Scientist: The target is FliS, a flagellar secretion chaperone from Clostridia: MNNYGYQNYKQQSISTMTSGELLTLLFDESAKRLTKAEMAVKAENYPEFEACMNRVSEIIRYLDSTLDKTYSIGQEISKLYEYFQFQIARIKAGRNIELIQNLRSMLLDLKNTFKEADRITQAELVKN

The starting design is a nanobody, numbered sequentially along its chain: EVQLVESGGGLVQPGGSLRLSCAASGFTFSKAIMGWFRQAPGQEREFVAAIIVSLDITDYSDSAEGRFTISRDNAKNTVYLQMNSLKPEDTGVYFCARLSVSRGRVTADVWGQGTQVTVSS

A model of the two together, with the target as the first chain:
Amino acid sequence: MNNYGYQNYKQQSISTMTSGELLTLLFDESAKRLTKAEMAVKAENYPEFEACMNRVSEIIRYLDSTLDKTYSIGQEISKLYEYFQFQIARIKAGRNIELIQNLRSMLLDLKNTFKEADRITQAELVKN
Amino acid sequence: EVQLVESGGGLVQPGGSLRLSCAASGFTFSKAIMGWFRQAPGQEREFVAAIIVSLDITDYSDSAEGRFTISRDNAKNTVYLQMNSLKPEDTGVYFCARLSVSRGRVTADVWGQGTQVTVSS
């Protein structure tokens, strides 16, 4: 252990990025993987397609794990992530490019929603 | 008891390379977000790089992008920072940290004791 007893006064809470910036990183990575999945379907590279889709599923599972589900908004977002997992399953079963494009669009829209909410929250923290 | 132990620091000439290691214990490493920070004398600690261990997804400060690489070895519960093309301005104490998401921010909640990196001709 980092000698918590005597080093607590040396421990510093240092901000690296906002939670919105973390979400942006994850949503952007998911969108990149969906672009690669679409290209893989077109190239008939189905192992790559599966890997890309599995990667997106992993990122969404991670995002779901970060939610505070004691709040109703966390529960609603979790339902949306569950819907994304359902779409991923449909995409993997049918290799449907239109569904890949739609999922990518929904993820990017959600990214922008979180980015705006984060901007408002950070403005409120600075004002206080 | 959570512990982070850095190693690999030293004296290096400009343009050189170093690899820092951070051995972690006392928590589920595979579920963590880990980071590297640095502090020059008289300055505040500044962010260098972070990794979401489970996903192997990384993020870098502007000064680190393109020169530094954060990576991990889940079997050894260890995070690395490969530093290339080192400059005198990279001189400082480098700290490993565990990060958490709290109150709209990603912040360090556990720190190592640091390892000195000196870039000098």

How does it sit?

Colleague: All the structures and binding effects here are computed, and none has been tested experimentally. The binder's CDR3 lies along the target's I14 to S19, with G104, V106 and A108 making backbone hydrogen bonds. Framework residues F37, R45, F47 and W111 gather around target I14 and T16. In CDR2, I52, L55 and I57 cover a largely hydrophobic helical patch that includes target L22, L25, L26, I59 and Y62.

Scientist: For the first step, tell me plainly whether V106→L with A108→L helps or harms predicted binding.

Colleague: It harms. Binder V106 pairs its backbone with target T16 and M17 and rests against M17 and L22, while A108 pairs with target I14. Larger side chains may crowd that pairing, though the variant has no reliable pose to show it. The starting design stays.

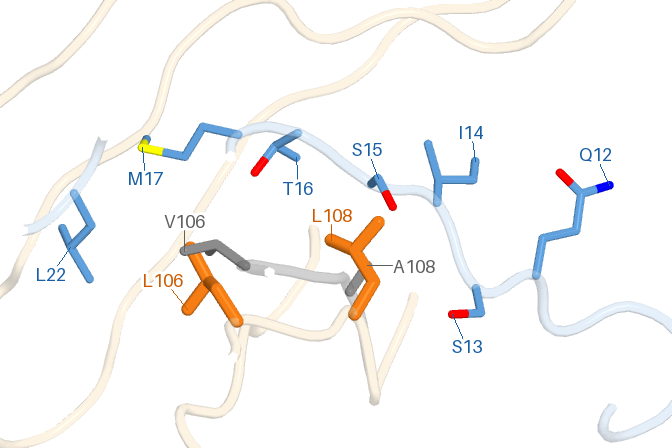
V106→L and A108→L on the earlier pose near target I14, M17 and L22, with old side chains gray, new ones orange and target residues blue. The close-ups each come from a single predicted structure, whose polar contacts are dashed; the discussion ignores those that don't recur across predictions.

Scientist: Does D59→M with R105→N help or hurt?

Colleague: It hurts predicted binding. Binder D59 touches target M17, and R105 lies against target S15 and hydrogen-bonds to it. The shorter asparagine may not reach, but the new pose is uncertain and either edit could be responsible.

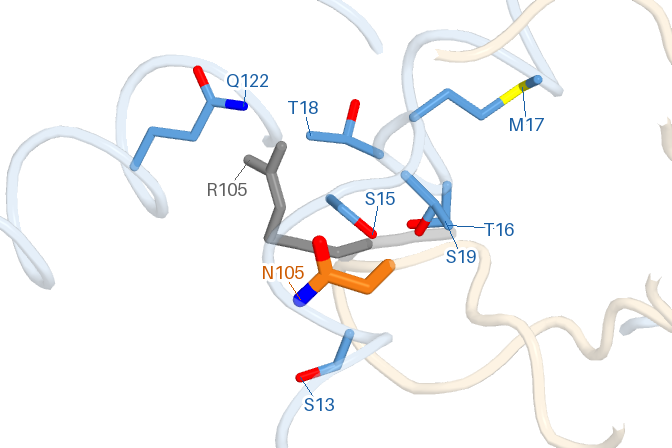
R105→N, with target S15, M17, S19 and Q122.

Scientist: True or false: L55→N with R105→N would favor binding.

Colleague: False; it is predicted to disfavor binding. Binder L55 nestles against target E58, I59 and Y62, and its backbone bonds to target R55. Polar asparagine probably suits that surface less well, but no dependable pose emerges, and binder R105 is lost too.

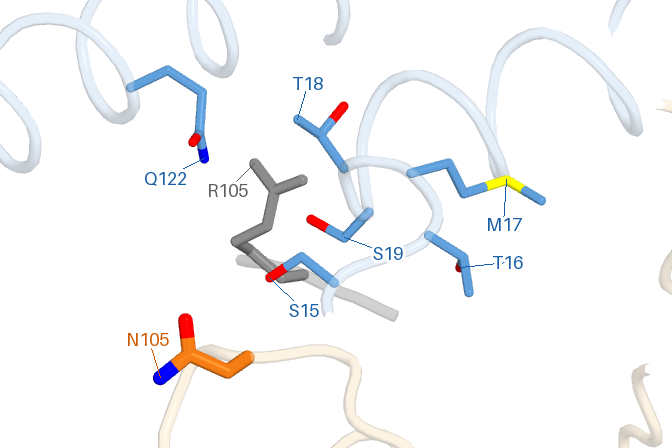
R105→N on the earlier pose, near target S15, T18 and Q122.

Scientist: Is the expected effect of I57→R with V110→H on affinity positive, negative, or null?

Colleague: Negative. Binder I57 sits among target L25, L26, E29 and I59, whereas V110 makes no lasting contact. Arginine might pair with the glutamate, but it also brings charge among three hydrophobic residues. That is inference, since the variant cannot be placed confidently.

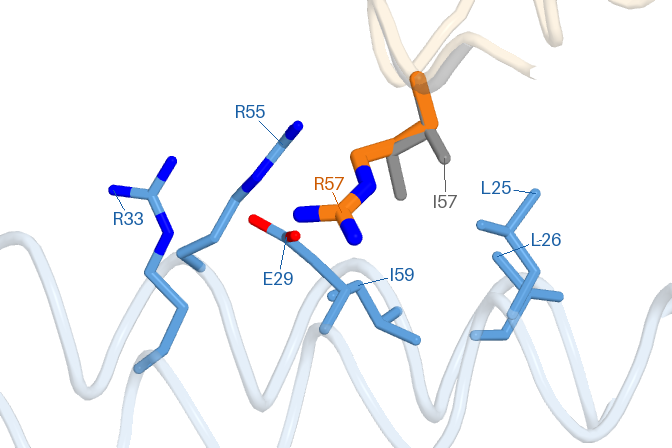
I57→R on the earlier pose, among target L25, L26, E29 and I59.

Scientist: Tell me plainly whether L99→R with S100→E helps or harms.

Colleague: It helps predicted binding, and this becomes the best design so far. Binder L99 only grazes target T16, and S100 and both new residues lack steady contacts. The pose shifts: binder I33 meets target L22, and V101 meets target T66. Meanwhile binder F37, F47 and L55 let go of target I14, T16 and I59, respectively. These contacts don't clearly explain the gain.

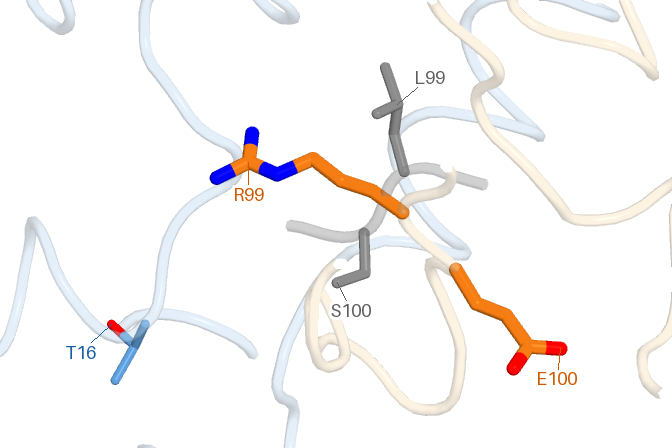
L99→R and S100→E, with target T16.

Scientist: On that design, does L55→Y with T58→Y help or hurt?

Colleague: It hurts predicted binding badly. Binder L55 lies against target E58 and Y62, and T58 just brushes target L25. Two bulky rings may not fit against the helices, though there is no trustworthy pose to check.

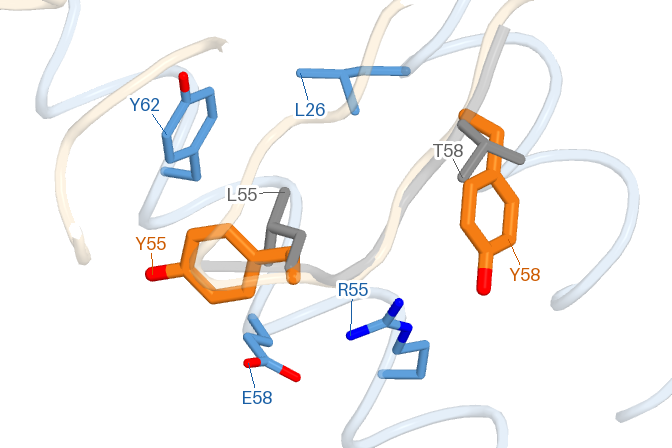
L55→Y and T58→Y on the earlier pose, near target L26, R55, E58 and Y62.

Scientist: True or false: relative to the best design so far, I52→F with S54→N would favor binding.

Colleague: False; it is expected to disfavor binding. Binder I52 fits among target L22, L26 and Y62, while S54 skims target E58 and Y62. Both edits add bulk where room may be scarce, but their placement is unresolved.

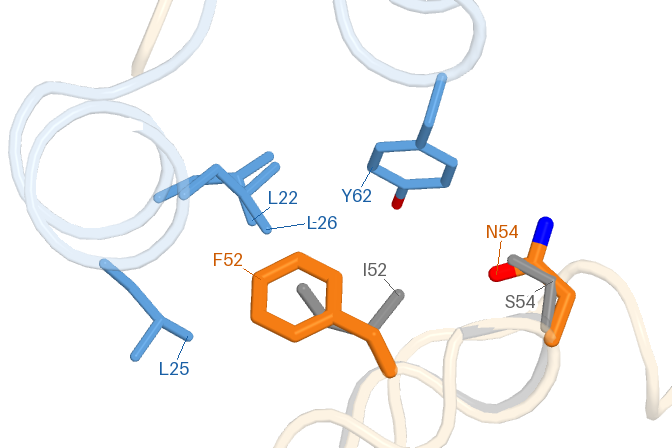
I52→F and S54→N on the earlier pose, near target L22, L26 and Y62.

Scientist: Is the effect of A108→P positive, negative, or null?

Colleague: Negative for computed affinity. In the shifted pose, binder A108 has no steady contact, and the variant's pose is uncertain, so contacts offer little explanation. Proline restricts the backbone and removes its amide hydrogen, which may disturb CDR3.

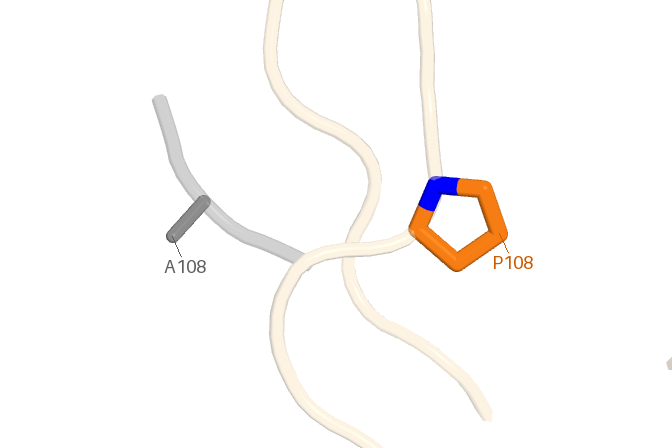
A108→P on the earlier pose, with no target residue close enough to draw.

Scientist: Tell me plainly whether D59→Y with R99→L helps or harms.

Colleague: It greatly helps predicted binding. Binder D59 touches only target L25 beforehand, whereas Y59 spans target T16, M17 and L25 and hydrogen-bonds to T16. The restored L99 also meets that threonine, unlike R99. The pose shifts again, returning binder F37 and R45 to target I14 and F47 to target T16, and releasing binder I33 and V101.

Tyrosine's ring and hydroxyl seem suited to this partly polar surface, though the step doesn't separate the edits. The best design so far now carries Y59 and E100.

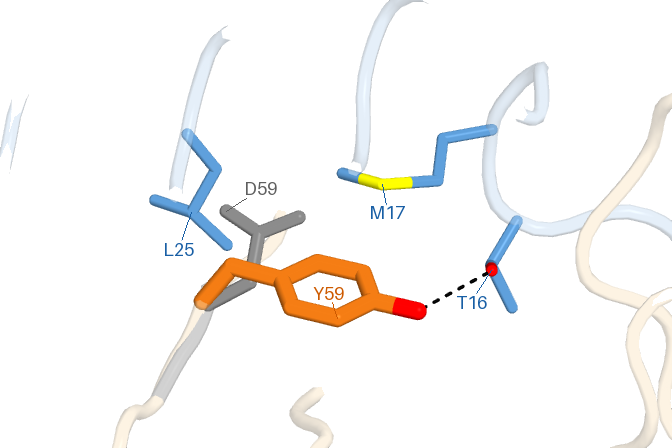
D59→Y with the old binder laid onto the new pose, beside target T16, M17 and L25.

Scientist: Does Y59→F with L99→Y help or hurt?

Colleague: It hurts sharply, by prediction. Phenylalanine lacks the hydroxyl for binder Y59's bond to target T16, and a ring replacing binder L99 may crowd the same threonine. With no reliable pose, either could matter.

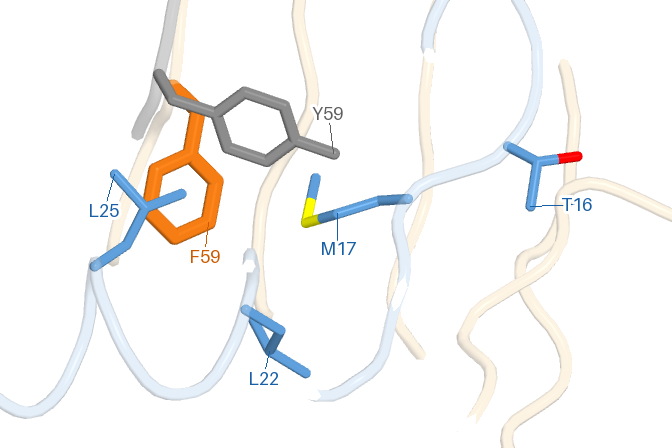
Y59→F, with target T16, M17, L22 and L25.

Scientist: True or false: L55→K would favor binding.

Colleague: False; it strongly disfavors modelled binding. Binder L55 rests against target E58, I59 and Y62. The lysine's placement is uncertain, but this lone edit suggests that the site prefers a hydrophobic side chain, despite the nearby glutamate.

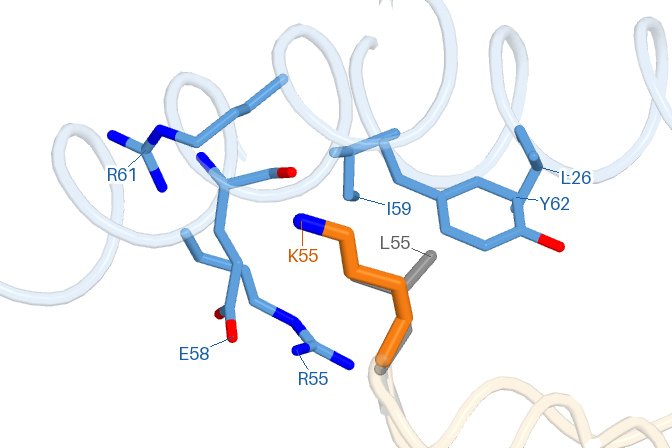
L55→K on the earlier pose, near target E58, I59 and Y62.

Scientist: Is the predicted effect of I57→W with V106→I on affinity positive, negative, or null?

Colleague: Negative. Binder W57 keeps target L25 and L26 and gains L22, but gives up E29 and I59. Binder I106 keeps valine's contacts and adds target S19. Elsewhere, binder L55 gains packing against target R55, but binder I52, L99 and R105 lose contact with target L26, T16 and Q122, respectively. The extra bulk may be unsettling the neighbors.

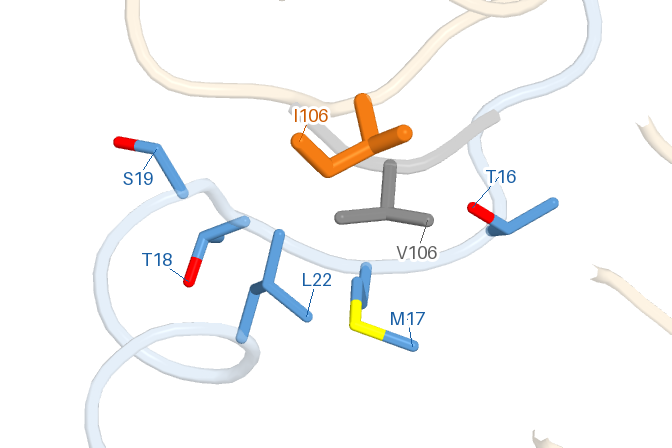
V106→I, with target T16, M17, S19 and L22.

Scientist: Tell me plainly whether S54→A helps or harms.

Colleague: It helps predicted binding, so A54 is carried forward. Like serine, it only brushes target E58 and Y62, but neighboring binder L55 now reaches target L26. Removing a hydroxyl may let CDR2 settle better against the hydrophobic patch.

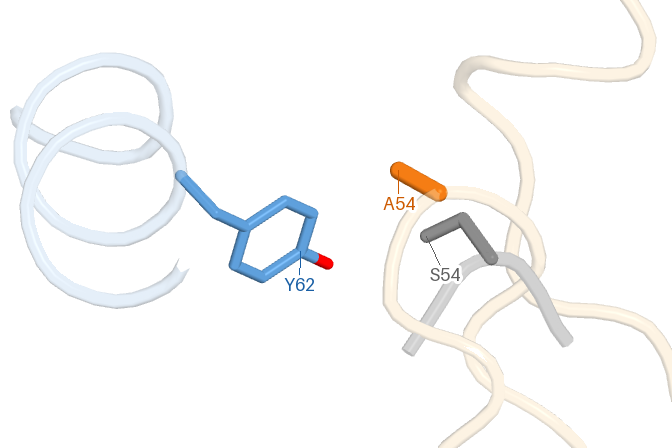
S54→A beside target Y62.

Scientist: Does Y59→D with R105→G help or hurt?

Colleague: It hurts expected binding severely. The edits remove the binder side chains that pack against and hydrogen-bond to target T16 and S15, and glycine may also loosen CDR3. No convincing pose remains, and the two effects can't be separated.

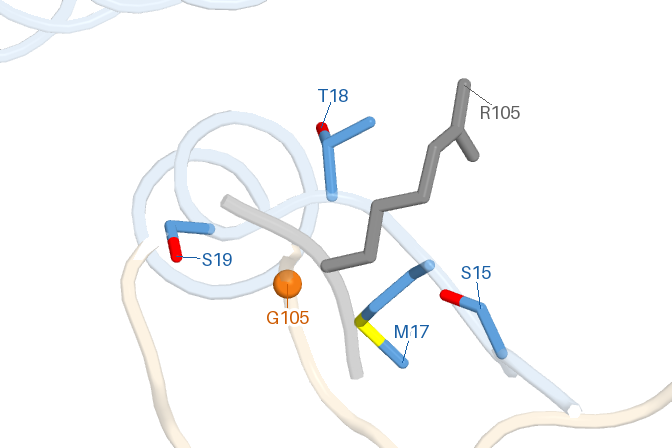
R105→G, with target S15, M17, T18 and S19.

Scientist: True or false: R105→I alone would favor binding.

Colleague: False; predicted binding is far worse. Isoleucine still touches target S15 but cannot make arginine's hydrogen bond. Binder Y59 also loses its bond and packing with target T16, and L55 loses target L26. So the arginine seems to help hold the wider interface in place.

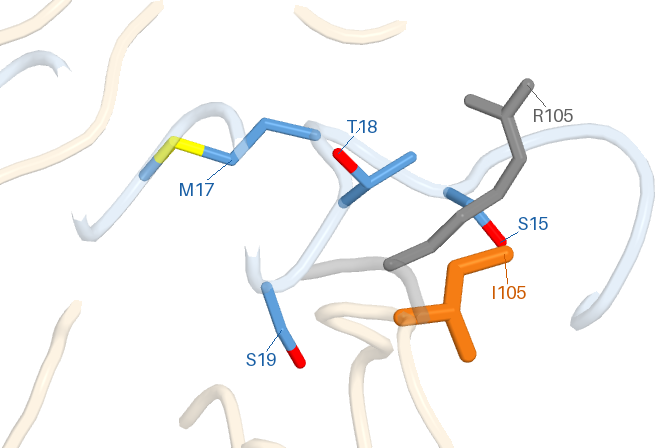
R105→I, with target S15, M17, T18 and S19.

Scientist: Is the effect of V106→I with T107→W positive, negative, or null?

Colleague: Strongly negative for computed affinity. Binder I106 retains valine's contacts, and W107 adds target S13 to threonine's contacts with I14 and S15. However, binder A108 loses its backbone bond to target I14. The added bulk may pry open that end of the pairing.

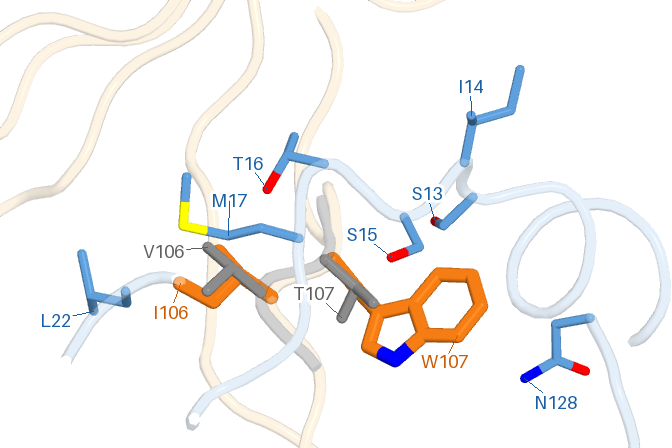
V106→I and T107→W, along target S13 to M17.

Scientist: Which design is best overall?

Colleague: The one carrying S54→A, D59→Y and S100→E: EVQLVESGGGLVQPGGSLRLSCAASGFTFSKAIMGWFRQAPGQEREFVAAIIVALDITYYSDSAEGRFTISRDNAKNTVYLQMNSLKPEDTGVYFCARLEVSRGRVTADVWGQGTQVTVSS

Its predicted binding is far better than the starting design's, and its interface is modelled with confidence.

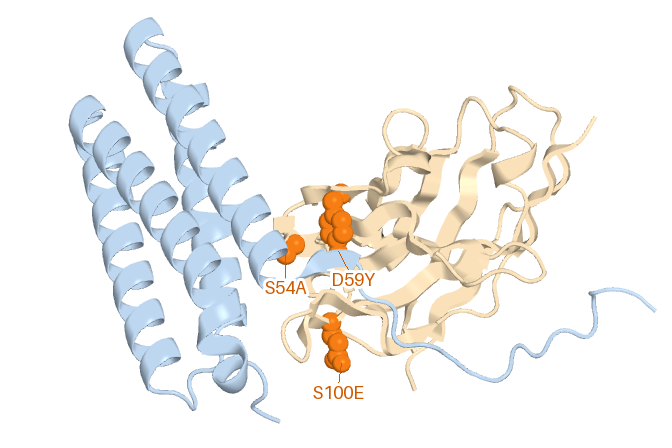
The final complex, with the target pale blue, the binder pale orange and side chains that differ from the start as orange spheres.

Scientist: So what does this target want from a binder?

Colleague: The predictions favor CDR3 backbone pairing along target I14 to S19, through binder G104, V106 and A108, with the framework enclosing target I14 and T16. They favor compact side chains at binder 106 to 108, and arginine at 105 to hydrogen-bond to target S15. Tyrosine at binder 59 appears to suit target T16 and M17, though neither it nor E100 is tested alone.

Against the helices, they favor branched hydrophobic residues at binder 52, 55 and 57, and alanine over serine at 54. They argue against lysine at binder 55, isoleucine at 105 and proline at 108. Paired edits suggest, less firmly, avoiding charge at 57 and bulky rings at 52, 55, 57 or 107.